# A nanobody against conjugal transfer protein TraR

Target, TraR from Chromatiales (possibly a single domain): MTILHPHPNLQKLELEHRQLEQHILWSLQHSSNTDDGKLYHLLLQIPPQLWPESLSRYCPSFVATARHRLEKVQAAISQIKLGIYGVCADCEAQIEAERLACDPATQRCKVCAAKAQDIPPELPF

Starting nanobody, numbered sequentially along the chain: QVQLQESGGGLVQAGGSLRLSCAASRSGYIMTRANWYRQPPGMQRELVATILSKGLPKYADSVKGRFTISRDRARNTVYLQMNSLKPEDTGVYYCNAELRPLSSGRATWYWGQGTQVTVSS

Computed backbone of the complex, before any changes:
Amino acid sequence: MTILHPHPNLQKLELEHRQLEQHILWSLQHSSNTDDGKLYHLLLQIPPQLWPESLSRYCPSFVATARHRLEKVQAAISQIKLGIYGVCADCEAQIEAERLACDPATQRCKVCAAKAQDIPPELPF
Amino acid sequence: QVQLQESGGGLVQAGGSLRLSCAASRSGYIMTRANWYRQPPGMQRELVATILSKGLPKYADSVKGRFTISRDRARNTVYLQMNSLKPEDTGVYYCNAELRPLSSGRATWYWGQGTQVTVSS
């Protein structure tokens, strides 16, 4: 098997994944909370693909937006690999091309996103 | 807090079958979509099956025709029927599901703790 041509959005998603990794680590490292420090050291010891599992068990509030975004980004990457990228999670129709271009991690078409109150997070990077 | 609990893993000989289950720990949520991932020994976790809100399933090529994902909406439970198991199917299987509160609120992703599947030759 030769390497398949990657989806154009895959590079963007992988870049954002790395930015989220750096943001989460930075935030935890600069917390004075002992449990946040323990989480920081735990995350350093495991592959970033496994971080959402650990964050589902303990996630400080200041990391919650980044955690939610990381889940969406990882889902999108997995969907590209599985061949289901761009299919709305709720109605199963194709997500609008402009929405995917604007936010490669988009999981829902415009109508379904409005019903789910799925507002993209704002992050400092 | 709501959690996902996997069950049904175990030791099975090649060619055998297992059925994995993943259930939400409490009522008050709708499972909108769900995934099964697996992590083989010493390898990265990979998505093996997904089921969307209306029931559209998709599978990794390595499991197509052998694995079937399904869902019981009344029980908020997702299943993975694994047939014709091979030693390379060995790994920890994780349920990952998006749960939406019935009351109000944003659908959020949850992960189970994993269930071991070992396929001996």

All structures and effects on binding are computed estimates, untested by experiment.

Trial 1. The swap Lys54→Arg alters a CDR2 residue that lies against the target's Cys91 and Glu92 and hydrogen-bonds to Glu92 through its backbone. The predicted interaction is essentially undisturbed, and the parent sequence stands. Arginine keeps these contacts and adds a hydrogen bond to the Cys91 backbone. Either long, basic side chain seems to suit this acidic loop.

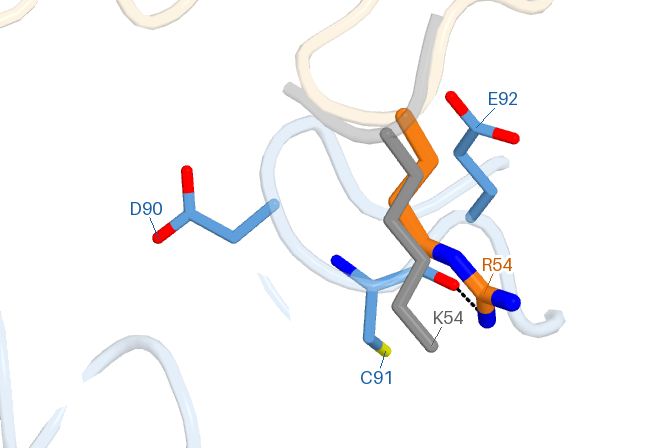
Lys54→Arg beside target Asp90, Cys91 and Glu92, with the old side chain gray, the new one orange and target residues blue. These views use one predicted model apiece and draw its polar contacts as dashes; some don't hold up in repeat predictions, and the text doesn't count them.

Trial 2. Leu56→Phe replaces a CDR2 residue that rests on the target's Glu92 and bonds to it through the backbone. Predicted target binding is diminished, and the swap is dropped. Phenylalanine makes the same contacts, so these do not explain the loss.

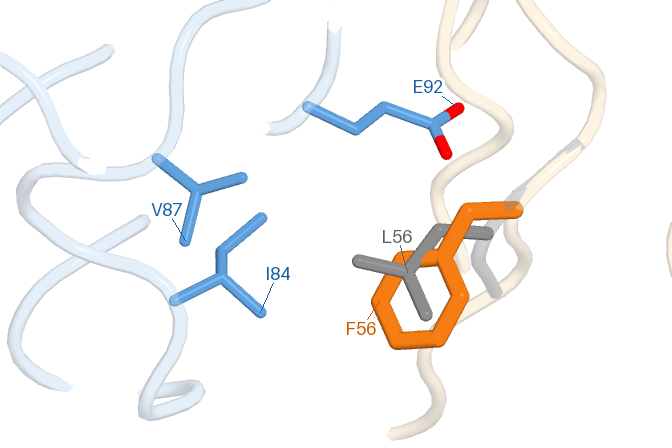
Leu56→Phe with target Ile84, Val87 and Glu92.

Trial 3. Gly55→Leu adds a side chain where CDR2 hydrogen-bonds to the target's Glu92 by backbone alone. By the model's reckoning, the variant is a far weaker binder than the parent sequence, which is retained. No reliable binding mode emerges. Glycine may permit a backbone turn that other residues adopt poorly.

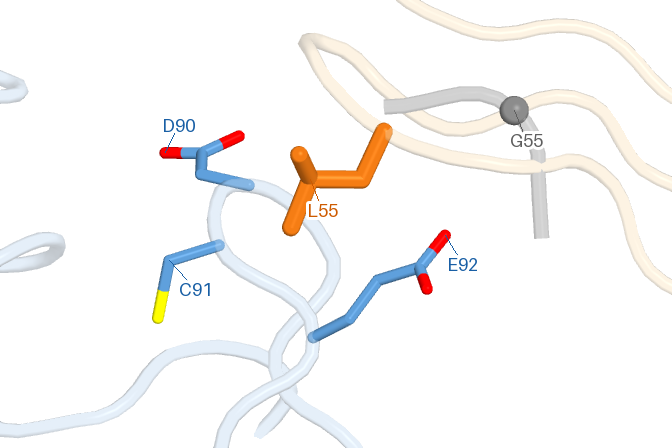
Gly55→Leu with target Asp90, Cys91 and Glu92.

Trial 4. Gly55→Tyr, Lys58→Phe and Tyr59→Asp in CDR2 accompany Glu98→Trp in CDR3. In the parent sequence, Gly55 bonds to the target's Glu92, Lys58 lies on Leu82 and Ile84, Tyr59 grazes Leu82, and Glu98 forms a salt bridge with Arg108. Due to these swaps, the predicted interaction is severely undermined, and none is kept. The model cannot place the variant with confidence. Losing the glycine or the salt bridge could be responsible, but the effects cannot be separated.

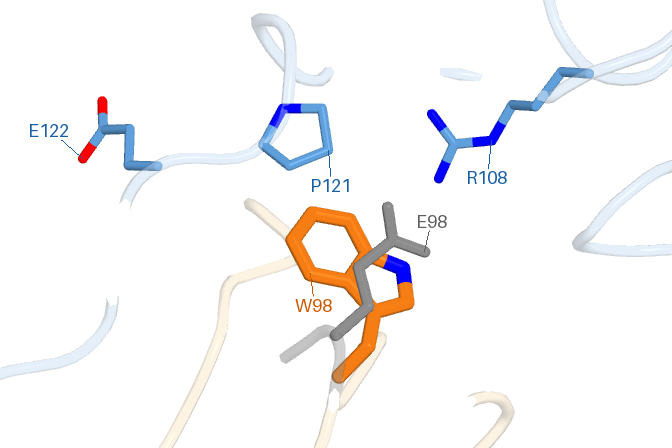
Glu98→Trp with target Arg108, Pro121 and Glu122.

Trial 5. Arg33→Lys changes a CDR1 residue that contacts the target's Ala89 and hydrogen-bonds to Gln107, close to the like-charged Arg108. The mutant's predicted binding is greatly diminished, so arginine stays. No dependable complex is found. Since lysine preserves the charge, the important feature is probably arginine's reach or its flat, hydrogen-bonding guanidinium group.

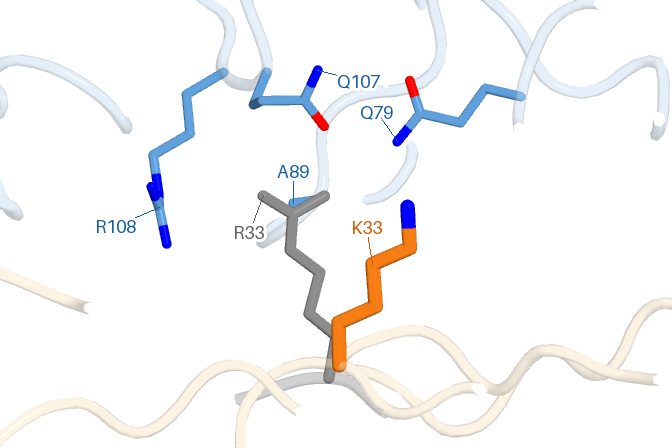
Arg33→Lys with target Gln79, Ala89, Gln107 and Arg108.

Trial 6. Thr108→Glu affects a CDR3 residue that only brushes the target's Arg67. By the model's reckoning, the variant is a stronger binder, and it becomes the parent sequence. The glutamate hydrogen-bonds to the target's His68, while the binder's Lys58 gains contact with Gly83. A longer, acidic side chain plausibly complements the helical patch formed by Arg67 and His68.

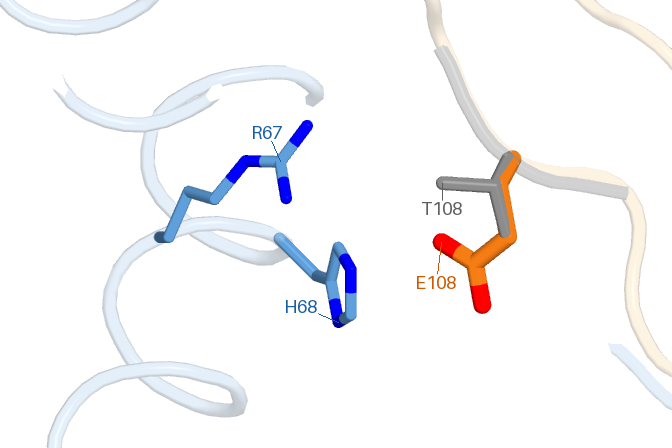
Thr108→Glu with target Arg67 and His68.

Trial 7. Leu56→Asp and Tyr59→Arg in CDR2 are combined with Gly105→Leu and Arg106→Lys in CDR3. Beforehand, Leu56 rests on the target's Glu92, Tyr59 and Gly105 skim Leu82 and Ala116 respectively, and Arg106 hydrogen-bonds to the Ile119 backbone. Together the swaps badly undermine the predicted interaction and are discarded. The variant's placement is uncertain. An aspartate beside Glu92 could be repelled, although no swap is tested alone.

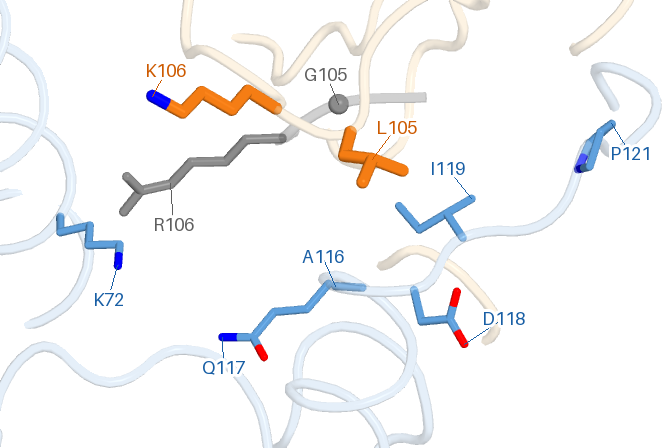
Arg106→Lys and Gly105→Leu with target Ala116, Gln117, Asp118 and Ile119.

Trial 8. Leu56→Val shortens the CDR2 side chain lying on the target's Glu92. Predicted target binding is sharply diminished, and leucine is retained. The model offers no trustworthy arrangement of the pair. Because the larger phenylalanine also fares poorly, this position seems to need leucine's shape rather than hydrophobicity alone.

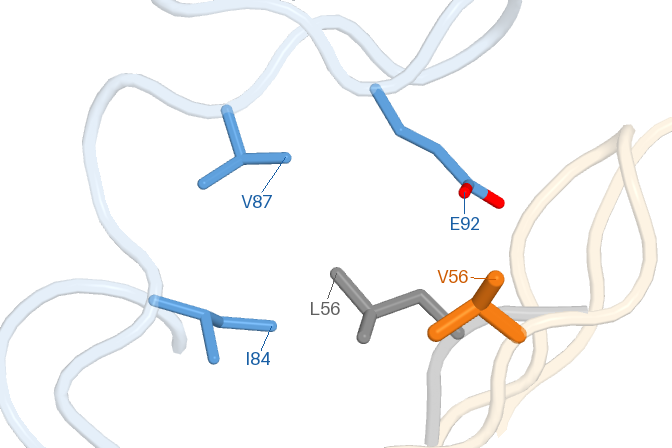
Leu56→Val with target Ile84, Val87 and Glu92.

Trial 9. Leu52→His changes a CDR2 residue nestled against the target's Ile84, Val87 and Glu92. By the model's reckoning, the variant binds far more weakly than the parent sequence, and it is set aside. No convincing binding mode remains. A polar ring is probably a poor partner for the aliphatic surface of Ile84 and Val87.

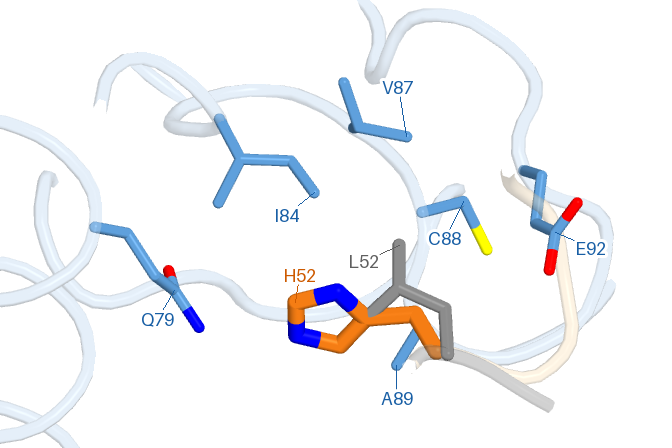
Leu52→His, laid onto the earlier design's pose, with target Ile84, Val87, Ala89 and Glu92.

Trial 10. Leu52→Lys puts a flexible, charged chain at the same contact with the target's Ile84, Val87 and Glu92. Due to this swap, the predicted interaction is heavily undermined, and the parent sequence stands. The complex is again poorly defined. Although Glu92 offers an opposite charge, both replacements suggest that covering the nonpolar patch matters more.

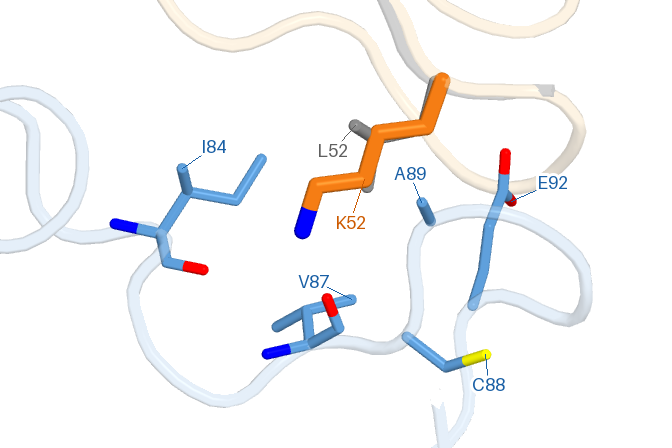
Leu52→Lys, laid onto the earlier design's pose, with target Ile84, Val87, Ala89 and Glu92.

Trial 11. Gly55→Ala, Lys58→Pro, Tyr59→Leu and Gly105→Lys are made together. Of the old residues, Gly55 bonds to the target's Glu92, Lys58 spans Leu82, Gly83 and Ile84, and Tyr59 and Gly105 lightly touch Leu82 and Ala116 respectively. The mutant's predicted binding is greatly diminished, and all four are dropped. The model settles on no clear orientation. Removing the glycine or introducing proline could distort CDR2, but neither can be singled out.

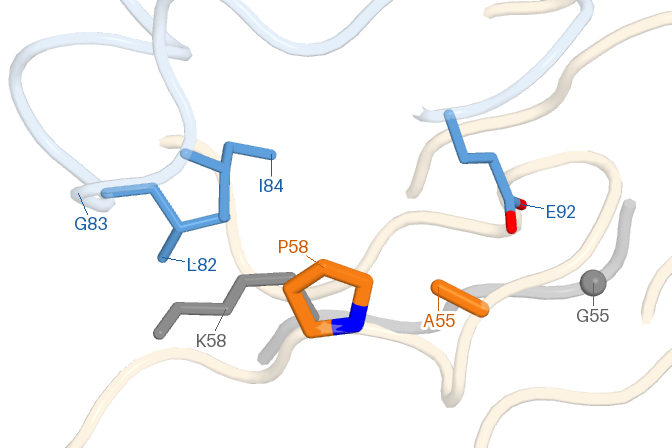
Lys58→Pro and Gly55→Ala with target Leu82, Gly83, Ile84 and Glu92.

Trial 12. Lys54→Gly removes the CDR2 side chain that lies along the target's Cys91 and Glu92. By the model's reckoning, the variant is a much weaker binder, and it is not adopted. The backbone bond to Glu92 survives, but the side-chain packing disappears. The binder's Thr50 and Leu52 also lose the target's Ile84, and Lys58 loses Gly83. A long residue here may therefore help seat the whole loop.

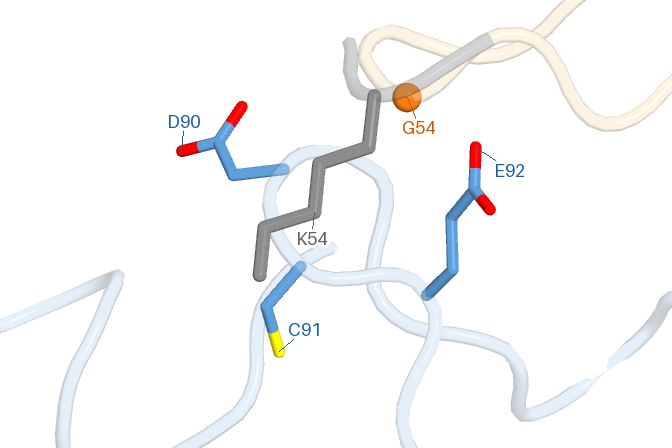
Lys54→Gly with target Asp90, Cys91 and Glu92.

Trial 13. Lys58→Ala trims the CDR2 residue that spans the target's Leu82, Gly83 and Ile84. Due to this swap, the predicted interaction is reinforced, and the variant becomes the parent sequence. Alanine still meets Leu82 and Ile84, though not Gly83. Elsewhere, the binder's Arg45 loses its hydrogen bond to the Gln49 backbone, Glu108 loses its bond to His68, and Thr50 leaves Ile84. These losses do not explain a gain; possibly a methyl group suits the nonpolar surface better than a charged chain.

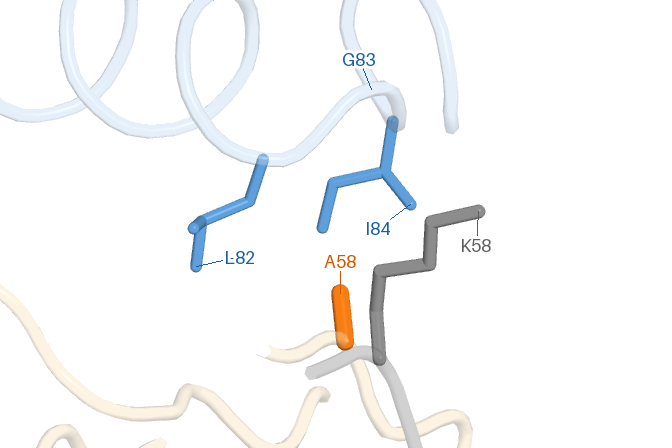
Lys58→Ala with target Leu82, Gly83 and Ile84.

Trial 14. Ser53→Thr, Gly55→Phe and Leu56→Val in CDR2 accompany Arg100→Lys in CDR3. Ser53 hydrogen-bonds to the target's Ala89 and Asp90, Gly55 and Leu56 engage Glu92, and Arg100 sits near the like-charged Arg108. Predicted target binding is strongly diminished, and the set is rejected. The CDR2 contacts persist, and Lys100 merely grazes Ala116, so the contacts reveal little. The result does agree with the earlier losses on replacing Gly55 or Leu56 alone.

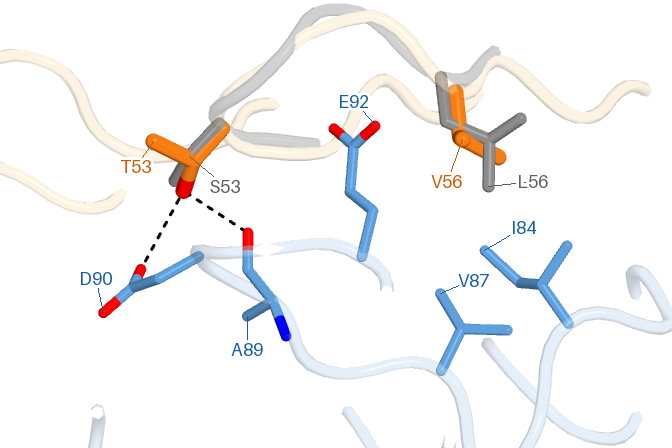
Ser53→Thr and Leu56→Val with target Ile84, Val87, Ala89, Asp90 and Glu92.

Trial 15. Thr50→Ile, Ser53→Ala and Lys54→Arg in CDR2 join Gly105→His in CDR3. Beforehand, Thr50 touches the target's Leu82, Ser53 bonds to Ala89 and Asp90, Lys54 lies on Cys91 and Glu92, and Gly105 has no lasting contact. By the model's reckoning, the variant is a stronger binder, and all four swaps enter the parent sequence. Ile50 reaches Ser78, Gln79, Leu82 and Ile84. Ala53 gives up serine's side-chain hydrogen bonds but keeps the backbone bond to Ala89 and the packing on Asp90. Arg54 extends to Asp90, and His105 brushes Ala116 and Gln117. Fuller nonpolar packing at position 50 is a plausible cause, though it is not isolated.

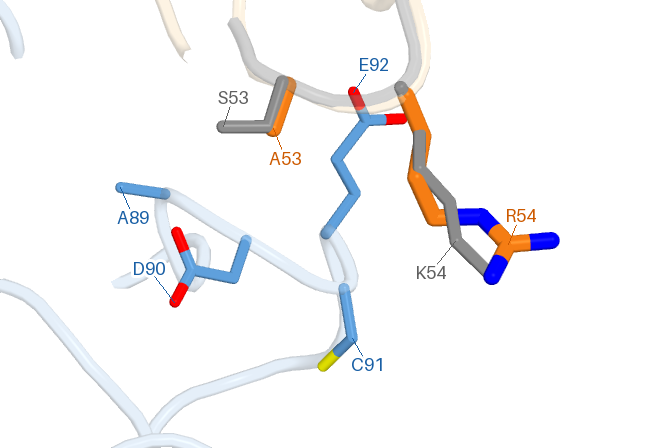
Lys54→Arg and Ser53→Ala with target Ala89, Asp90, Cys91 and Glu92.

Trial 16. Arg54→Lys restores the original residue where arginine lies along the target's Asp90, Cys91 and Glu92. With this swap, the predicted interaction is about the same, and the parent sequence keeps arginine. Lysine loses Asp90 but retains the other contacts, while the binder's Glu108 regains its hydrogen bond to His68. Arg54 thus probably contributes little to the preceding gain.

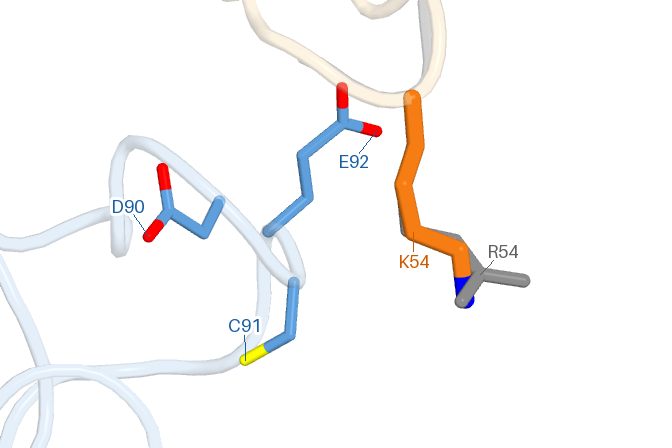
Arg54→Lys with target Asp90, Cys91 and Glu92.

The best design comes from trial 15 and carries Thr50→Ile, Ser53→Ala, Lys54→Arg, Lys58→Ala, Gly105→His and Thr108→Glu. It is predicted to bind far better than the starting nanobody, with a confidently modeled interface.

Final sequence: QVQLQESGGGLVQAGGSLRLSCAASRSGYIMTRANWYRQPPGMQRELVAIILARGLPAYADSVKGRFTISRDRARNTVYLQMNSLKPEDTGVYYCNAELRPLSSHRAEWYWGQGTQVTVSS

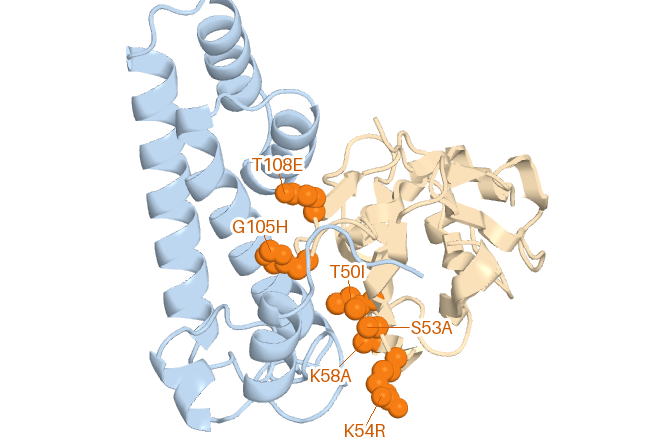
The whole final complex, with the target pale blue, the binder pale orange and side chains that differ from the start as orange spheres.

For this target, the predictions favor a CDR2 that covers the nonpolar surface of Leu82, Ile84 and Val87 while following the loop from Ala89 to Glu92. The nonpolar surface suits leucine at binder position 52, alanine at 58 and, less certainly, isoleucine at 50. Along the loop, the preferred residues are lysine or arginine at 54, glycine at 55 and leucine at 56. Position 53 bonds through its backbone and appears able to do without a hydroxyl group.

Outside CDR2, the models favor arginine at binder position 33, facing the target's Gln107, and glutamate at 108, which forms a salt bridge with the target's Arg67 in the final complex. The binder's Glu98 pairs with target Arg108 and its Arg45 with Glu53, while Leu47, Trp109 and Trp111 pack against the target's helices; none of these five is tested alone.

The predictions argue against polar or charged residues at binder position 52, removing the side chain at 54, adding one at 55, and resizing the leucine at 56. Even the conservative swap of Arg33 to lysine is predicted to be costly.